The target was a PD(D/E)XK endonuclease domain-containing protein from Pseudomonadota.

Target sequence: MKFVGKYGEYRVLACLLEQDIEAYPAIKTNQTDFDLTAILASGKVVRIQVKATELNNKSTNNAIDRIDKQYDFLVVVIVGENKAARFFVMTKAEALAAKGNNKQLGTTQQRKKEFQVKDALLPYENKWEKISNA

Starting binder sequence: NADREKRIRRLILIILVFLYALKDLIEEERKSKKKGESTKDTRAAMRDTIRQIINTAIRLRREL

A model of the two together, with the target as the first chain:
Amino acid sequence: MKFVGKYGEYRVLACLLEQDIEAYPAIKTNQTDFDLTAILASGKVVRIQVKATELNNKSTNNAIDRIDKQYDFLVVVIVGENKAARFFVMTKAEALAAKGNNKQLGTTQQRKKEFQVKDALLPYENKWEKISNA
Amino acid sequence: NADREKRIRRLILIILVFLYALKDLIEEERKSKKKGESTKDTRAAMRDTIRQIINTAIRLRREL
Repeated sequence: MKFVGKYGEYRVLACLLEQDIEAYPAIKTNQTDFDLTAILASGKVVRIQVKATELNNKSTNNAIDRIDKQYDFLVVVIVGENKAARFFVMTKAEALAAKGNNKQLGTTQQRKKEFQVKDALLPYENKWEKISNA
Repeated sequence: NADREKRIRRLILIILVFLYALKDLIEEERKSKKKGESTKDTRAAMRDTIRQIINTAIRLRREL
């Protein structure tokens, strides 16, 4: 859903600001590779791709596509009921490694009638320091 | 002090981000109504956005 992605971008932007990371929406007129630009204390500029999905949709995997783009960090946003969100911060290399040889990066799993975040994402939860220390 | 001022500016910026999100959600709801589509998810996002604004405003008040 197009709007859940835009909502995820706003949520990630708020998280970056909370961590004292200067960040802005990217201009997307001529590119679709990243959604946010962060300017680090060192002066380094990093590109952030945001991919949002909902925890309780029909898919047990809630896989995301097209993660081999031109960006430095991927932030996966898992939105549950009441639009509570969880955030998983990965370098591009980590995201590609987590996808492995699969077509897509899976984000959720089902156990006993309950959807949950896939175990492979848990080490990356709220790892905003990966960005501020880049 | 400088740290408190920085925290206040940050909280104001976060409120502004959520106000922009709310503006976009209001427009999305309007479009969905015109198309006869469900607005349930959009309204849930609006409620969460309002909650975030209120919580952030409370944090801002504590800094003042």

All structures and effects on binding described here were computed, and none was tested by experiment.

## Trial 1: Position 17

Mutating the binder's Val17 to Pro gave a large predicted loss, so the starting design remained the parent. Val17, in the first helix, had rested against target Tyr10 and Leu13, and with proline no reliable complex emerged. Proline lacks the backbone hydrogen that helical hydrogen bonding needs, so it probably distorted this helix.

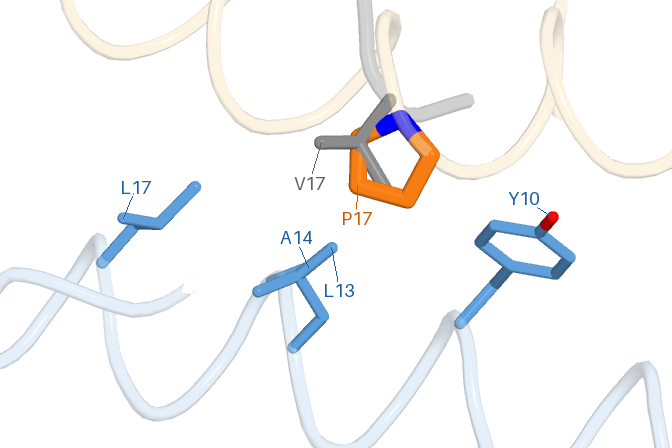
Val17 to Pro, with the old side chain in gray, the new one in orange, and target Tyr10, Leu13, Ala14 and Leu17 in blue. These views use one predicted model apiece and draw its polar contacts as dashes; the text follows the consensus of the predictions, so the two can differ.

## Trial 2: Positions 25 and 28

Leu25 to Phe with Glu28 to Val left predicted binding essentially unchanged, and the parent was kept. Both original residues, on the first helix, lay against target Phe3. Phe25 also reached target Tyr7 and Tyr10, whereas the shorter Val28 only grazed Phe3. The added and lost packing may have canceled out.

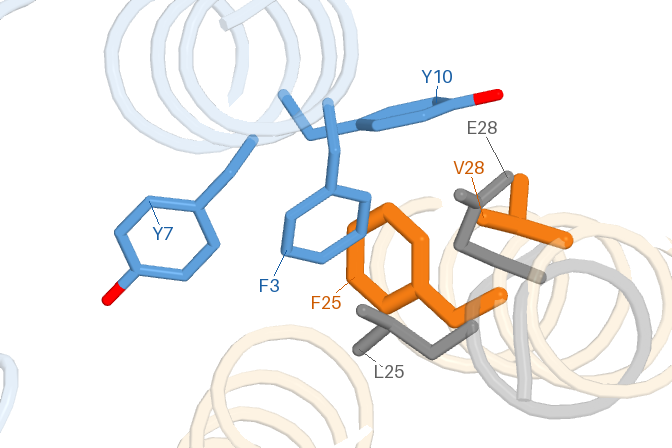
Leu25 to Phe and Glu28 to Val, with target Phe3, Tyr7 and Tyr10.

## Trial 3: Position 25

Leu25 to Asp was predicted to destabilize the complex severely and was discarded. Leucine had offered target Phe3 a nonpolar surface, and the mutant could not be placed with confidence. Burying a charged carboxylate against that ring would likely be costly.

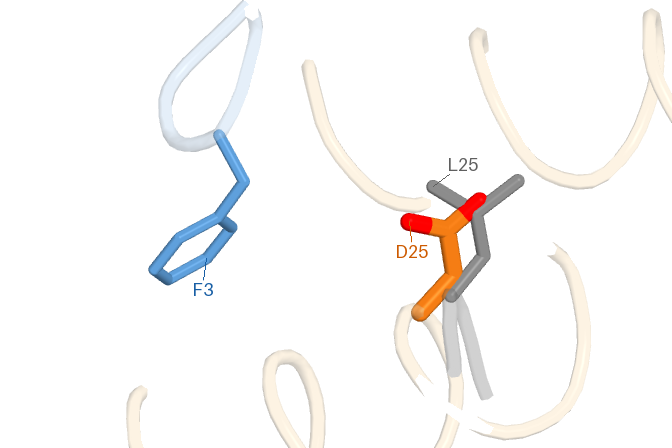
Leu25 to Asp, beside target Phe3.

## Trial 4: Positions 17, 48 and 49

Val17 to Trp, Asp48 to Phe and Thr49 to Met made the design far less likely to bind, by the model, and were dropped. On the parent's second helix, Asp48 hydrogen-bonded to target Tyr7 and formed a salt bridge with target Arg11, while Thr49 hardly reached Tyr7. The mutant had no dependable binding mode. Crowding by larger side chains was plausible, but no single mutation could be blamed.

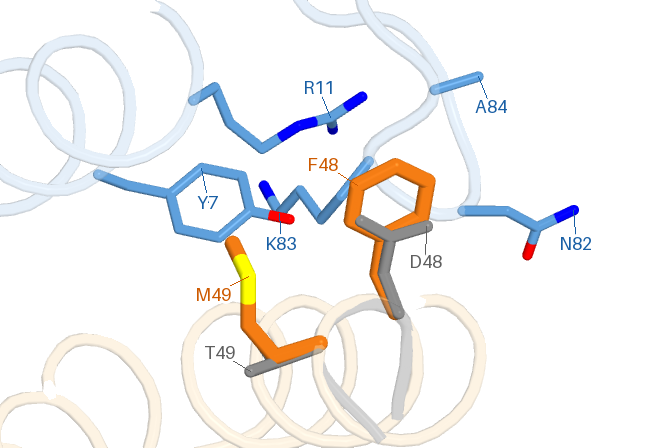
Asp48 to Phe and Thr49 to Met, overlaid on the parent's pose, with target Tyr7, Arg11 and Lys83.

## Trial 5: Positions 20 and 52

Tyr20 to Gln with Gln52 to Leu brought a predicted gain, and this design became the parent. Marginal contacts turned into packing: Gln20, on the first helix, settled against target Tyr10, and Leu52, on the second, against target Arg11. Leucine may have suited the hydrocarbon stem of that arginine, although the mutations were not tested separately. Elsewhere, binder Asp24 reached target Phe3 and binder Glu37 formed a salt bridge with target Lys2, while binder Phe18 lost contact with Arg11.

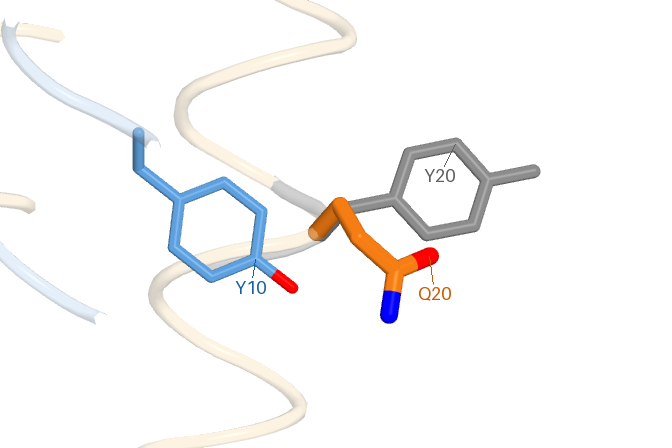
Tyr20 to Gln, beside target Tyr10.

## Trial 6: Position 45

With Ala45 to Lys, the modelled interaction became much weaker, and the parent stayed. This second-helix alanine had sat against target Met1 and Tyr7, and the mutant found no convincing placement. A site that fitted a methyl group probably could not hold a long, charged side chain.

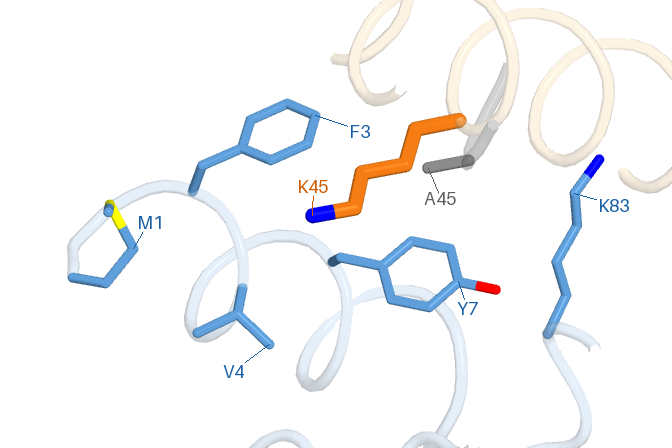
Ala45 to Lys, with target Met1, Phe3, Val4, Tyr7 and Lys83.

## Trial 7: Position 28

The predicted effect of Glu28 to Phe was strongly negative, and it was not kept. Glu28 had leaned on target Phe3. Although aromatic rings often pair well, the mutant gave no reliable complex, leaving no new contacts to explain the result.

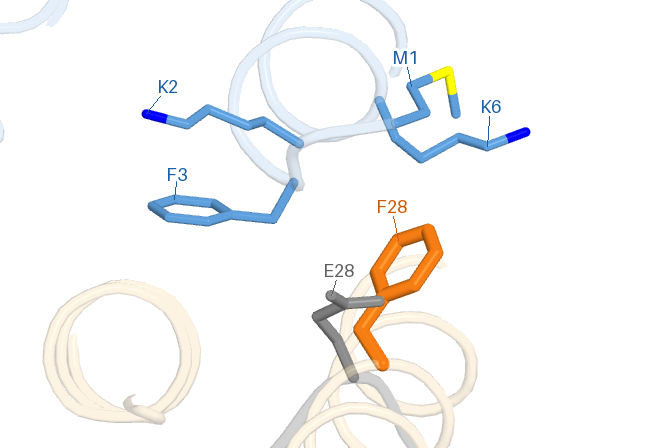
Glu28 to Phe, with target Met1, Lys2, Phe3 and Lys6.

## Trial 8: Positions 17, 44 and 48

Combining Val17 to Leu, Ala44 to Asp and Asp48 to Trp produced a large predicted loss, so none was carried forward. In the parent, Val17 met target Tyr10 and Leu13, and Ala44 and Asp48 both lay against target Lys83. The mutant's placement was uncertain. Asp44 might have attracted that lysine, but added bulk or removal of the salt bridge to target Arg11 could have outweighed any benefit.

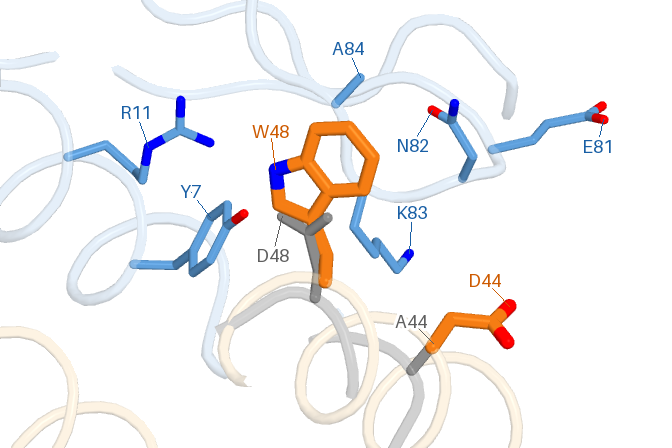
Asp48 to Trp and Ala44 to Asp, with target Tyr7, Arg11, Glu81 and Lys83.

## Trial 9: Position 10

Arg10 to Lys was predicted to stabilize the complex and was carried forward. Like arginine, this first-helix lysine lay across target Leu17 and Glu18. It also hydrogen-bonded to the backbone of Glu18 and formed a salt bridge with target Asp20. As the charge was unchanged, the benefit probably came from where the shorter side chain placed it.

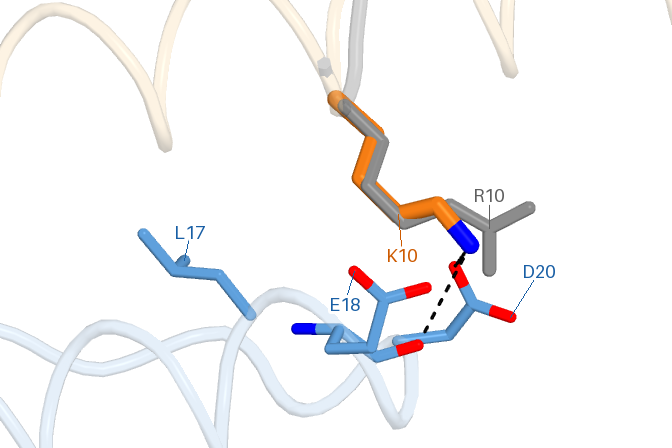
Arg10 to Lys, with target Leu17, Glu18 and Asp20.

## Trial 10: Positions 44 and 52

Ala44 to Lys with Leu52 to Tyr greatly weakened the modelled interaction, and both were dropped. Tyr52 stayed against target Arg11 and added a hydrogen bond to it. Lys44, however, had no lasting partner where alanine had touched target Lys83, perhaps because the lysines repelled each other. Binder Asp24, Leu25 and Asp41 also lost their packing against target Phe3, Tyr7 and Lys83, respectively. The new hydrogen bond apparently could not repay these losses.

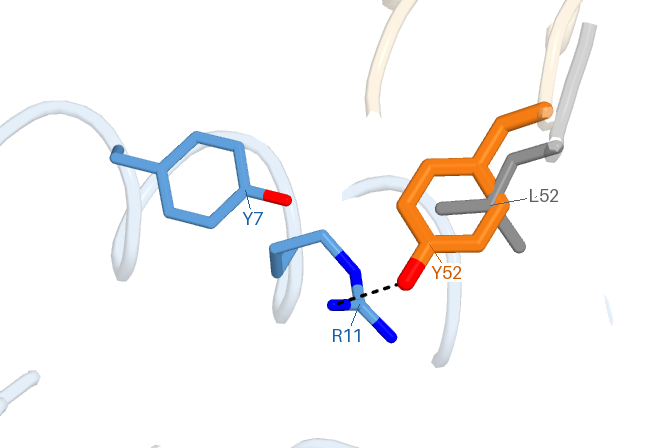
Leu52 to Tyr, with target Tyr7 and Arg11.

## Trial 11: Position 28

Glu28 to Phe, now on the parent carrying Lys10, again gave a large predicted loss and was rejected. Replacing the glutamate against target Phe3 once more left the binding mode unresolved. The bonds added by Lys10, further back along the helix, did not appear to compensate.

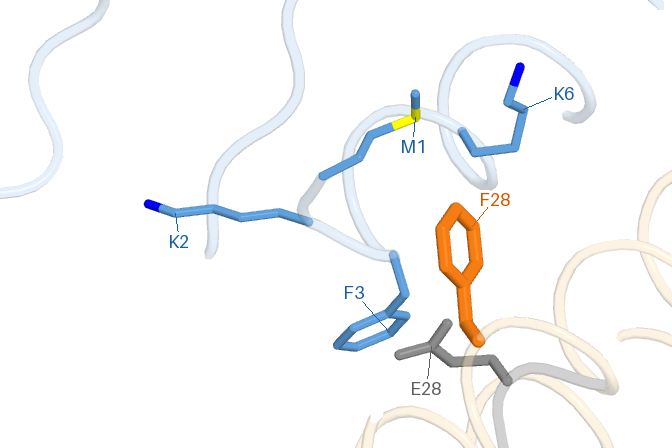
Glu28 to Phe, near target Met1, Lys2, Phe3 and Lys6.

## Trial 12: Position 41

Asp41 to Pro had a negative predicted effect, and the parent was retained. Early in the second helix, Asp41 had touched target Met1 and formed a salt bridge with target Lys83, though it sat near the like-charged target Glu54. Proline merely brushed Glu54, and other contacts disappeared, including the salt bridge from binder Glu37 to target Lys2. Relieving the repulsion was seemingly not enough when nothing replaced the favorable contacts.

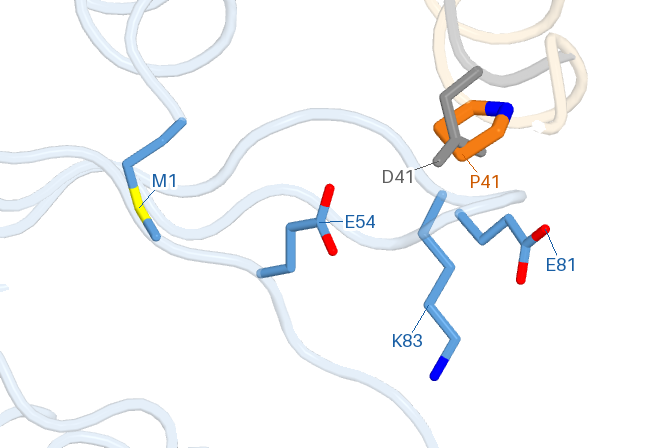
Asp41 to Pro, with target Met1, Glu54, Glu81 and Lys83.

## Trial 13: Positions 17 and 25

Pairing Val17 to Pro with Leu25 to Phe made binding far less likely, by the model, and the pair was discarded. Val17 had contacted target Tyr10 and Leu13, and Leu25 target Phe3 and Tyr7, but the mutant had no trustworthy orientation. Proline was the likelier cause, given its similar effect alone in trial 1.

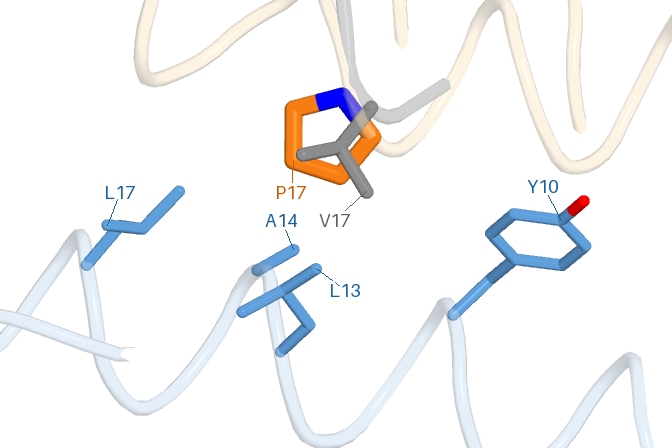
Val17 to Pro, overlaid on the parent's pose, with target Tyr10, Leu13, Ala14 and Leu17.

## Trial 14: Positions 17 and 25

Val17 to Leu and Leu25 to Arg were together predicted to destabilize the complex greatly, so the parent stood. No clear bound arrangement emerged. Arginine would have brought charge to the nonpolar contact with target Phe3 and Tyr7, and leucine may have fitted target Tyr10 and Leu13 less well than valine. Either could have contributed.

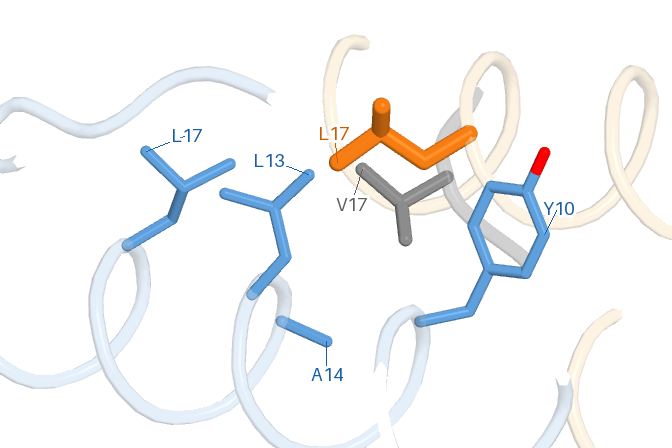
Val17 to Leu, with target Tyr10, Leu13, Ala14 and Leu17.

## Trial 15: Positions 21, 41 and 48

Ala21 to Leu, Asp41 to Ser and Asp48 to Ala yielded a large predicted gain, and all entered the parent. On the first helix, Leu21 spanned target Tyr7 and Tyr10, where alanine had reached only Tyr10, while binder Leu25 lost contact with Tyr7. Ser41 replaced the salt bridge to target Lys83 with a hydrogen bond and removed the negative charge near target Glu54. Ala48 gave up the polar bonds to target Tyr7 and Arg11 and only skimmed the surface.

Fuller nonpolar packing and less repulsion may have outweighed the lost salt bridges, which often contribute little once the cost of shedding water is paid. The share of each mutation remained unknown.

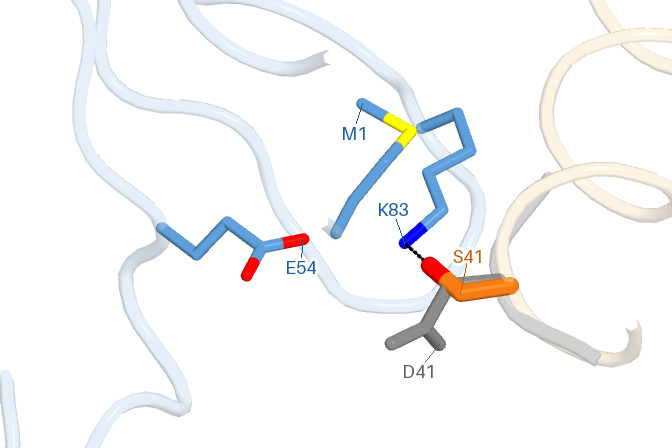
Asp41 to Ser, with target Met1, Glu54 and Lys83.

## Trial 16: Positions 21 and 44

After Leu21 to Ala and Ala44 to Tyr, the modelled interaction was much weaker, and neither was kept. Ala21 retained target Tyr10 but lost Tyr7. Tyr44 made only glancing contact around target Lys83, where alanine had packed, and binder Ser41 lost its hydrogen bond to that lysine. Target Phe3 also switched partners, from binder Asp24 and Glu28 to Ser41 and Ala45, suggesting a shifted fit. Because Tyr44 came with it, the reversal did not isolate the value of Leu21.

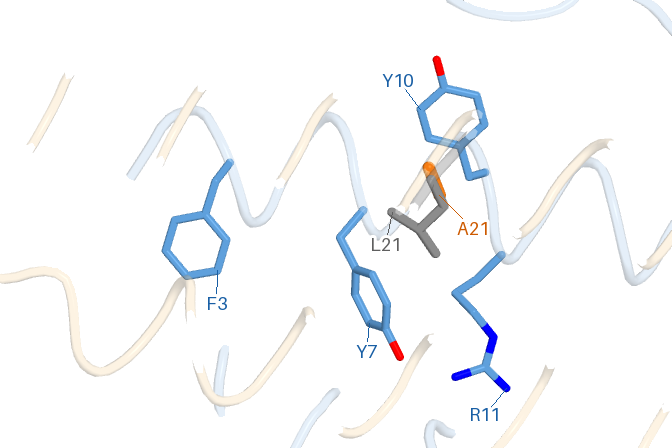
Leu21 to Ala, with target Phe3, Tyr7, Tyr10 and Arg11.

## Trial 17: Positions 16 and 28

Leu16 to Gln with Glu28 to Phe resulted in a predicted loss, leaving the parent in place. Position 16, on the first helix, had no persistent target contact before or after. Phe28 did lie against target Phe3, but that ring lost binder Asp24 and gained binder Ser41 and Ala45. The rearrangement may have been unfavorable, though an effect of Gln16 on the binder's fold could not be excluded.

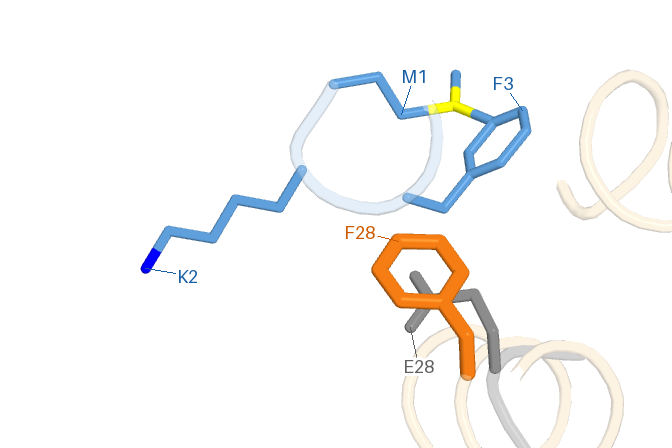
Glu28 to Phe, with target Met1, Lys2 and Phe3.

## Trial 18: Position 17

Val17 to Met had a strongly negative predicted effect and was rejected. Methionine kept the contact with target Leu13 but exchanged target Tyr10 for Ala14 and Leu17. Binder Asp24 also stopped packing against Tyr10, while binder Arg51 gained a hydrogen bond to the backbone of target Asn82. The longer side chain probably loosened the fit around Tyr10.

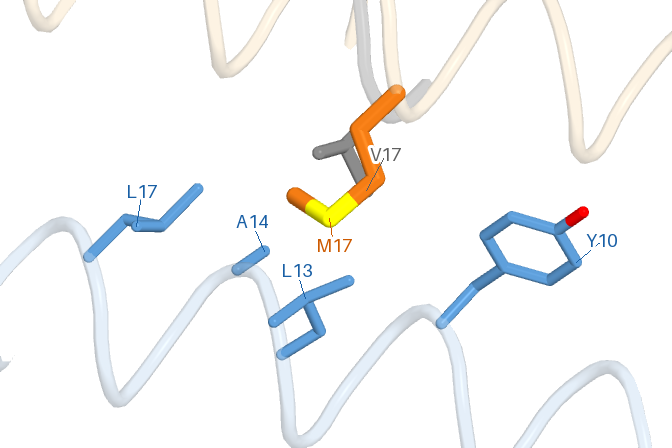
Val17 to Met, with target Tyr10, Leu13, Ala14 and Leu17.

## The resulting design

The best design came from trial 15 and showed a large predicted gain over the start. It carried Arg10 to Lys, Tyr20 to Gln, Ala21 to Leu, Asp41 to Ser, Asp48 to Ala and Gln52 to Leu.

Final binder sequence: NADREKRIRKLILIILVFLQLLKDLIEEERKSKKKGESTKSTRAAMRATIRLIINTAIRLRREL

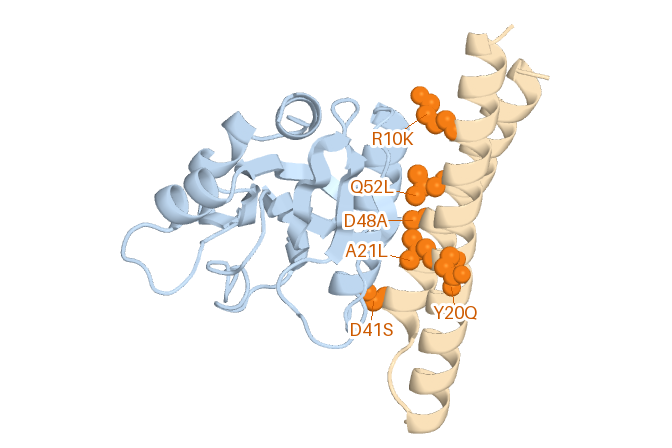
The whole final complex, with the target in pale blue, the binder in pale orange and the side chains that differ from the start as orange spheres.

## What the predictions favored

The predictions favored a first helix fitted closely to the target's aromatic Phe3, Tyr7 and Tyr10. Compact Val17 and the larger, nonpolar Leu21 and Leu25 formed the binder's core contact, edged by polar Gln20, Asp24 and Glu28. Binder Ile14 and Phe18 extended the packing to target Leu17 and Ala14, respectively. At binder position 10, lysine was preferred over arginine and reached target Asp20.

On the second helix, the favored design kept small, uncharged residues at 41, 44, 45 and 48, near target Tyr7 and Lys83, and a nonpolar Leu52 against target Arg11. Binder Glu37, in the loop, and Arg59 supplied opposite charges for target Lys2 and Glu18, respectively. Several of these choices were supported only in combination or were never varied.

The predictions argued against proline in the helices, charge at binder position 25, phenylalanine at 28, and larger side chains at 44 or 45. Every variant that replaced binder Val17, alone or with other mutations, showed a large predicted loss.